# Fitting a minibinder to a Pseudomonas DUF3077 protein

We started with a two-helix minibinder of 63 residues, lying against a largely helical surface of its target, a DUF3077 domain-containing protein from Pseudomonas.

Target sequence: MSRLENTPAPSAAQQAVTTGLSFQMSRDTGNALLAVKEGQPVSEALRLSSQLLDGVTCLLRQINDDTEGELQGLEILAIQMVLEVANSINVACVRGLERVGGEA

Starting design: DFIADADFFSFAFDLYRELADAARGSGDSEFKREVRRKLIRLLEILADINREFYDFAEKAKRQ

On the binder's first helix, F2, F9, F13 and Y16 ran along the target from L97 to I76, and S10 hydrogen-bonded to target N87. On its second helix, I40, L43 and L46 met a hydrophobic patch including target V56, L60 and L83, while R36 hydrogen-bonded to target N64.

Every structure and binding effect here was predicted by computer, and none was measured in a laboratory. Mutations always refer to the binder, and each design was built on the running best and compared with it.

## 1. F2W, F9T, F13S and L39Y

Following F2W, F9T, F13S and L39Y, the complex showed greatly impaired predicted binding. No reliable pose emerged. Binder F9 had rested against target L53, A86 and N87, and F13 against L83 and E84. Small polar replacements may have stripped away that cover, although the bulkier residues at positions 2 and 39 could also have contributed.

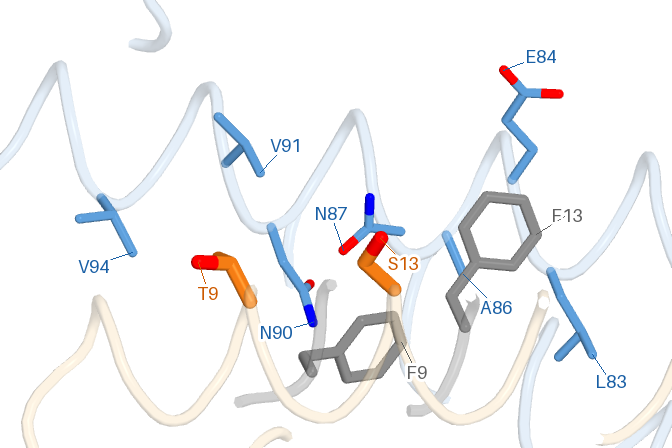
F9T and F13S near target L83, E84, A86 and N87, with old side chains gray, new ones orange and target residues blue. Throughout, dashed lines are the polar contacts of just the one model drawn; some don't hold up in repeat predictions, and the text doesn't count them.

## 2. R17Y, L43V and F53M

Modeling suggested that, upon R17Y, L43V and F53M, the binder gained affinity. The pose shifted. M53 kept phenylalanine's contact with target N90 and added L46, V94 and L97, perhaps because a flexible chain fitted better among them. V43 exchanged target V56, L60 and I79 for L53, keeping L83, and Y17 stayed against target Q80. All three mutations were carried forward.

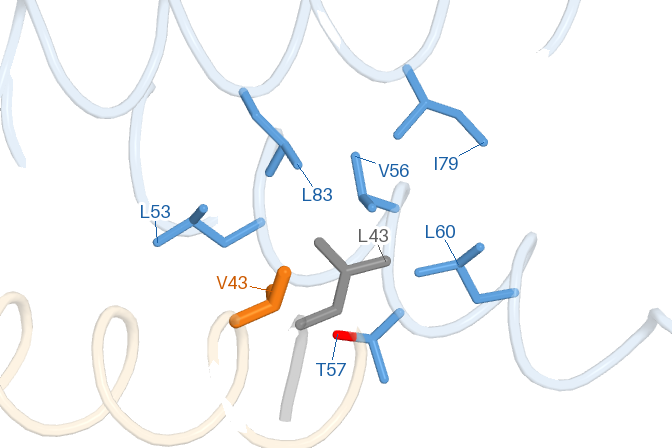
L43V among target L53, V56, L60, I79 and L83.

## 3. A6L, L46I, Y54M and A57Y

A6L, L46I, Y54M and A57Y yielded a binder predicted to grip less firmly than the running best. Its placement was uncertain, so we could only speculate. Binder Y54 had covered target S43 and L46, which methionine might do less well, and tyrosine might have crowded the space A57 occupied near target V42 and L97.

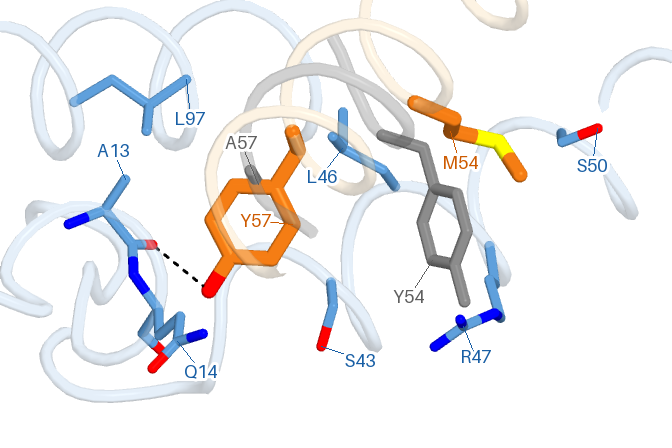
A57Y and Y54M near target S43, L46, R47 and L97.

## 4. F9N, R24A, L39I and I40D

Following F9N, R24A, L39I and I40D, predicted binding was essentially unchanged. N9 and A24 had no lasting target contacts, and D40 only grazed target L60, which isoleucine had covered. But the pose shifted, I39 added target I79, and binder A23 reached target I76. These gains may have offset the losses.

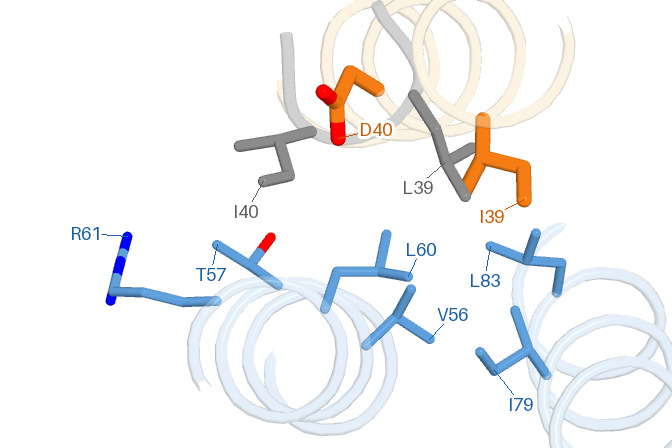
L39I and I40D beside target L60, R61 and I79.

## 5. R33I, V43M and L46N

Modeling suggested that, upon R33I, V43M and L46N, the binder lost affinity. No dependable pose was found. Binder V43 and L46 had both touched target L53, so a longer chain at one and a polar amide at the other may have disturbed that hydrophobic fit. R33I also removed a positive charge beside target D65.

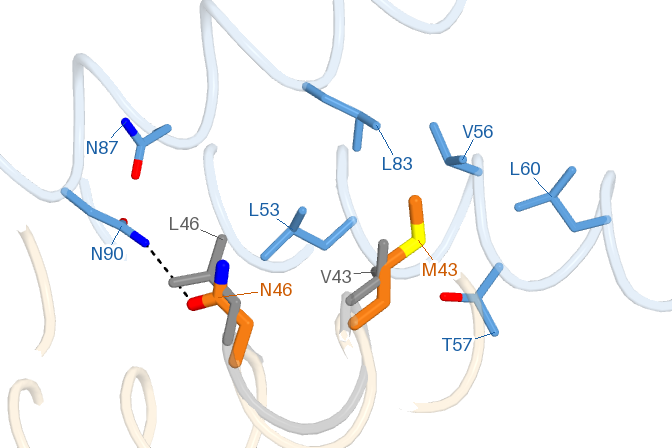
V43M and L46N near target L53, L83 and N87.

## 6. F9S

F9S alone yielded a binder predicted to grip far less firmly. It could not be placed with confidence. Since F9 had only brushed target N87 in the running best, the contacts did not explain this. The ring might have supported the binder's own fold, yet design 4 had tolerated asparagine here alongside other mutations.

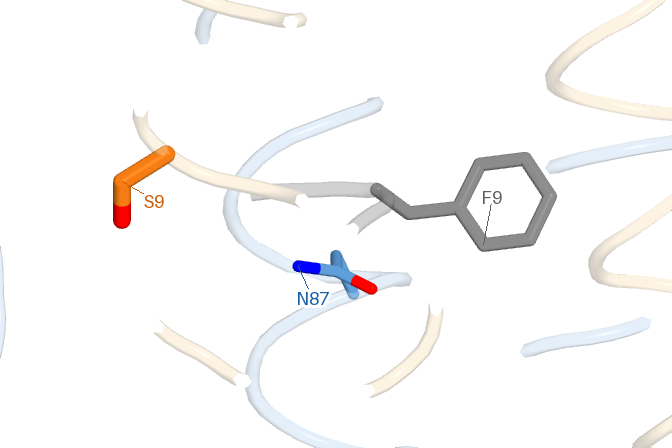
F9S near target N87, with the variant laid onto the earlier design's pose.

## 7. L39V, Y54S and A60S

Following L39V, Y54S and A60S, the complex showed impaired predicted binding. V39 scarcely reached target L60, and S54 retained only a faint touch on target L46, where tyrosine had covered both S43 and L46. Position 60 stayed marginal. The two shortened side chains plausibly buried less of the target's surface.

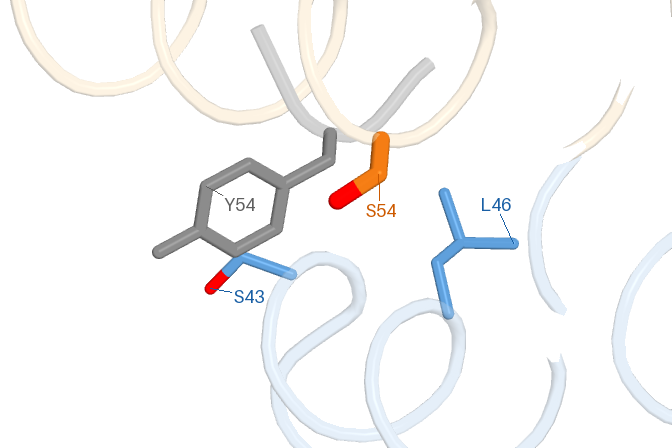
Y54S beside target S43 and L46.

## 8. A6L, R33K, L39I and K61E

Modeling suggested that, upon A6L, R33K, L39I and K61E, the binder roughly retained its affinity. L6 spread from target V91 onto N90 and V94, K33 traded target D65 for E68, and I39 kept target L60. E61 stayed peripheral, while binder E58 lost its hydrogen bond to target S43. The extra packing brought no net predicted gain, so we kept the running best.

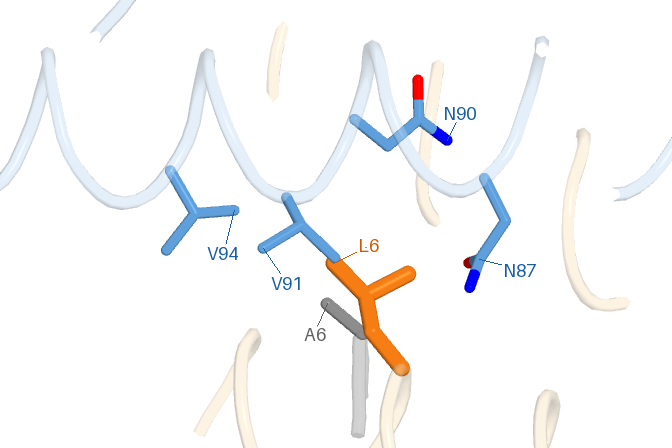
A6L beside target N90, V91 and V94.

## 9. F9L, S10A, R37L and K61Y

F9L, S10A, R37L and K61Y yielded a binder predicted to hold the target less firmly. L37 reached target N64 and Y61 leaned on target Q14, but L9 remained marginal. Alanine, lacking a hydroxyl, gave up S10's hydrogen bond to target N87, and the binder's E58 bond to target S43 disappeared. Those losses may have outweighed the new contacts.

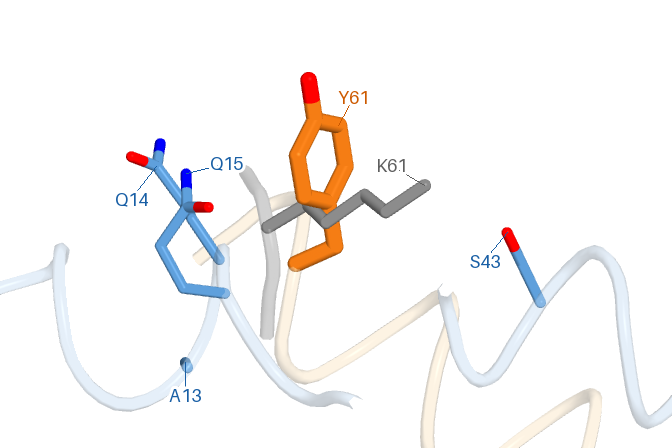
K61Y near target Q14, Q15 and S43.

## 10. A20L

Following A20L, the complex showed greatly improved predicted binding. Alanine on the first helix had hardly reached target I76, whereas leucine nestled against it, probably filling a hydrophobic gap. Hydrogen bonds also appeared from binder D14 to target Q80 and from the binder's A6 backbone to target N87. This single mutation gave us a new running best.

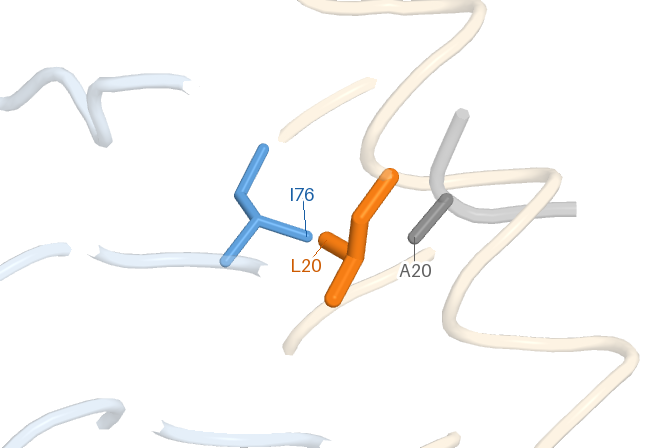
A20L next to target I76.

## 11. R24E, I40L, R51K and A60I

Modeling suggested that, upon R24E, I40L, R51K and A60I, the binder gained affinity. E24 left arginine's partners, target Q72 and G73, to lie against L71 and I76 and hydrogen-bond to the L71 backbone. L40 added target T57, I60 reached target Q14 and V100, and K51 made no lasting contact. Closer fit at both ends may have helped, and all four mutations were carried forward.

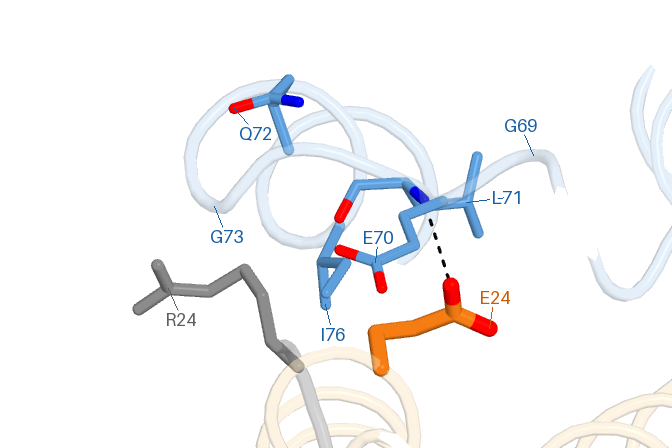
R24E near target L71, Q72, G73 and I76.

## 12. S10Q

S10Q yielded a binder predicted to grip less firmly than the running best. Serine by now only skimmed target N87, and glutamine did no more. Further along the helix, binder D14 lost its hydrogen bond to target Q80, and Y17 lost target L77. The longer side chain may have unsettled this helix's seating.

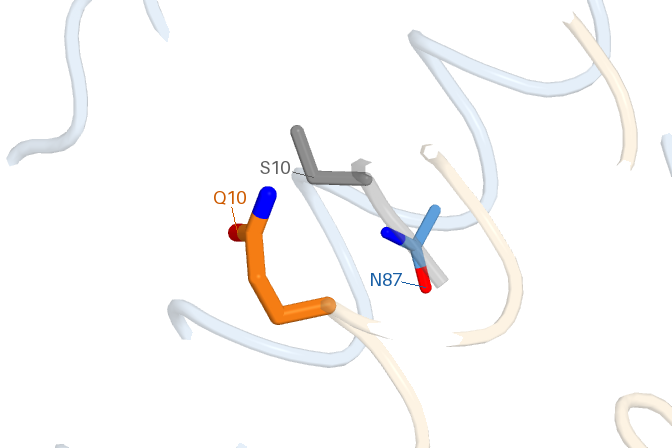
S10Q beside target N87.

## 13. Y17F, V43R, F56Y and E58L

Following Y17F, V43R, F56Y and E58L, predicted binding was severely impaired. The model found no convincing arrangement. Binder V43 had sat among target L53, V56, T57 and L83, a mostly nonpolar site ill suited to a long, charged arginine. That made V43R the likeliest cause, though E58L also removed a hydrogen-bond partner for target S43.

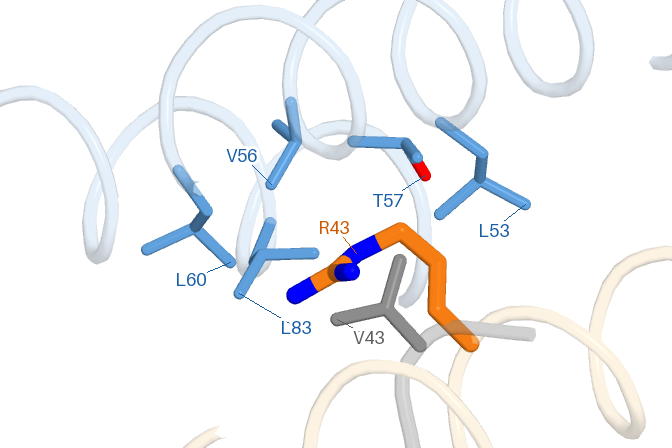
V43R among target L53, V56, T57 and L83.

## 14. I3R

Modeling suggested that, upon I3R, the binder lost affinity. Arginine formed a salt bridge with target E98, which isoleucine had merely grazed. However, the pose shifted, separating binder Y17 from target I76 and breaking the D14 bond to target Q80. A charge pair at the edge apparently did not repay those losses.

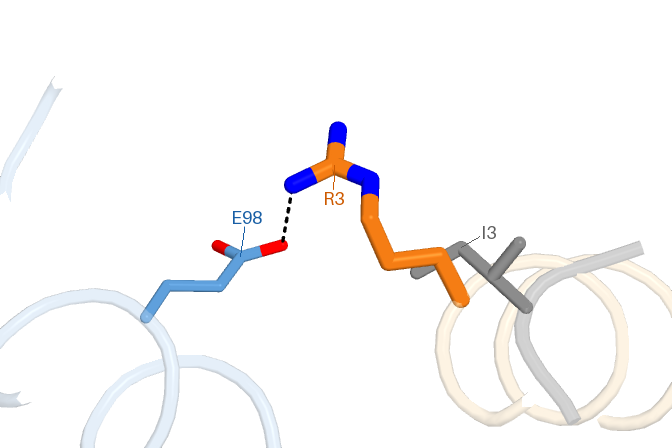
I3R beside target E98, with the old binder laid onto the new pose.

## 15. L39I, N50T and K61E

L39I, N50T and K61E yielded a binder predicted to grip much less firmly. Binder N50 had hydrogen-bonded to target S49, N90 and the L46 backbone; the shorter threonine kept only the N90 bond. I39 drew back from target L60, while E61 bonded to target S43. Design 8 had tolerated L39I and K61E on an earlier background, so suspicion fell on N50T.

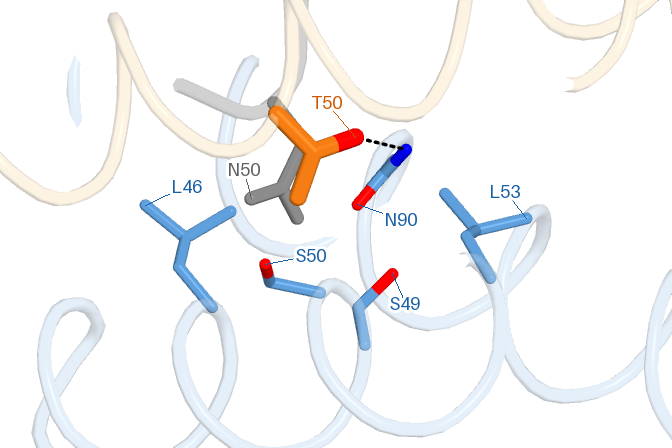
N50T among target L46, S49, S50 and N90.

## 16. A6W, K32Y and A57Q

Following A6W, K32Y and A57Q, the complex showed greatly impaired predicted binding. W6 added target N90 and V94, Y32 swapped a backbone hydrogen bond from target T67 to L71, and Q57 bonded to the backbone of target Q14 and A16. Yet binder Y17 lost target I76 and L77, and D14 lost target Q80. The added bulk may have lifted the first helix.

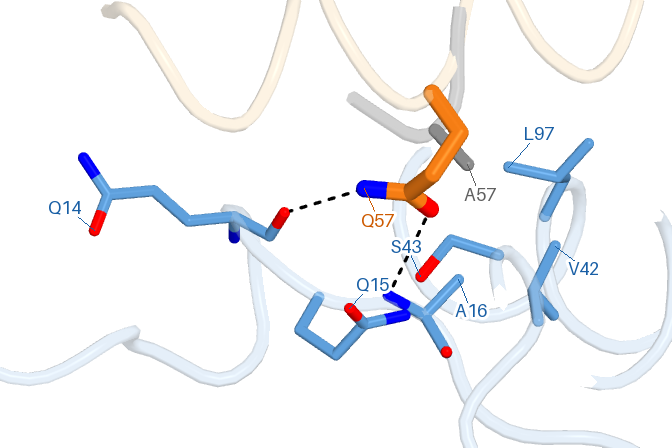
A57Q near target Q14, A16, V42 and L97.

## 17. F13Y, K32M and L46T

Modeling suggested that, upon F13Y, K32M and L46T, the binder lost much of its affinity. Y13 hydrogen-bonded to target E84 but left L83, trading nonpolar packing for a polar contact. M32 lost lysine's bond to the target T67 backbone, and T46 kept target L53 but lost N87. Any of these could have mattered, and the binder's D14 and Y17 contacts suffered again.

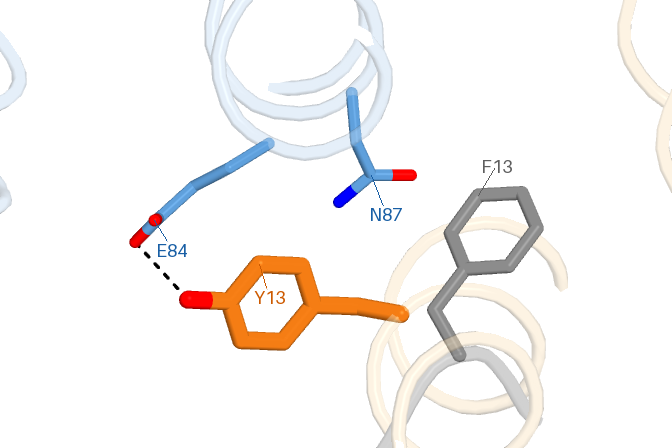
F13Y near target E84 and N87, with the old binder laid onto the new pose.

## 18. D14N, R36S, M53S and F56A

D14N, R36S, M53S and F56A yielded a binder predicted to grip far less firmly. The pose shifted, and N14 lost the bond to target Q80. Arginine at position 36 had bonded to the backbone of target I63, D66 and G69, while serine reached only G69. S53 and A56 both let go of target L97. The loss of polar and hydrophobic anchors together probably explained the decline.

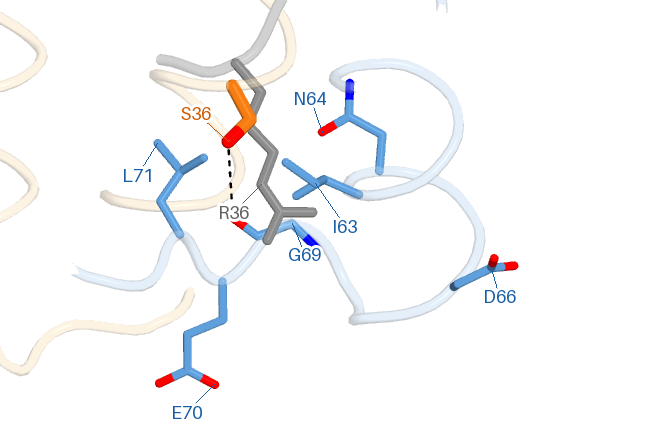
R36S near target I63, D66 and G69.

## What this target wants from a binder

The best design overall was design 11, which combined R17Y, A20L, R24E, I40L, L43V, R51K, F53M and A60I. It had a confidently modeled interface and far better predicted binding than the start.

Final design: DFIADADFFSFAFDLYYELLDAAEGSGDSEFKREVRRKLLRLVEILADINKEMYDFAEKIKRQ

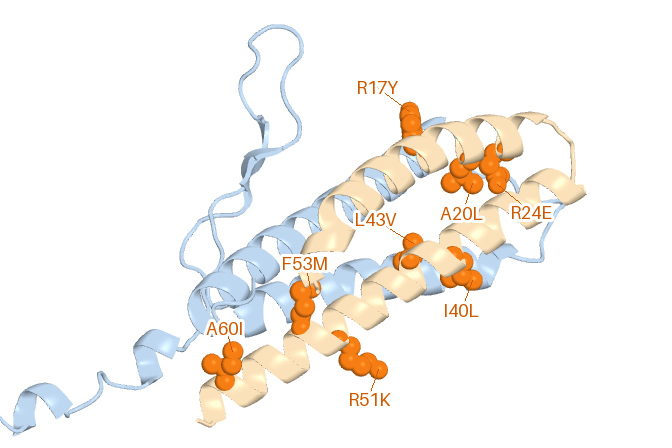
The whole final complex, with the target pale blue, the binder pale orange and side chains that differ from the start as orange spheres.

The predictions favored a hydrophobic face across both binder helices. The clearest evidence was for leucine at position 20, against target I76, with Y17 and F13 continuing the surface toward target L83. On the second helix, they favored aliphatic residues at 39, 40, 43 and 46 over target L53 to L60, then M53, Y54, F56 and I60 around target L46, L97 and V100. Most of these preferences came from grouped mutations and remained tentative.

The favored polar residues had specific partners: binder D14 with target Q80, E24, K32 and R36 with the backbone in and beside the target's loop, and N50 with target S49 and N90.

The predictions argued against serine at position 9, glutamine at 10 and, less directly, burying a charge at 43 or shrinking 53, 54 and 56. Above all, they disfavored new contacts, even a salt bridge, that came at the cost of the first helix's seat on target I76, L77 and Q80.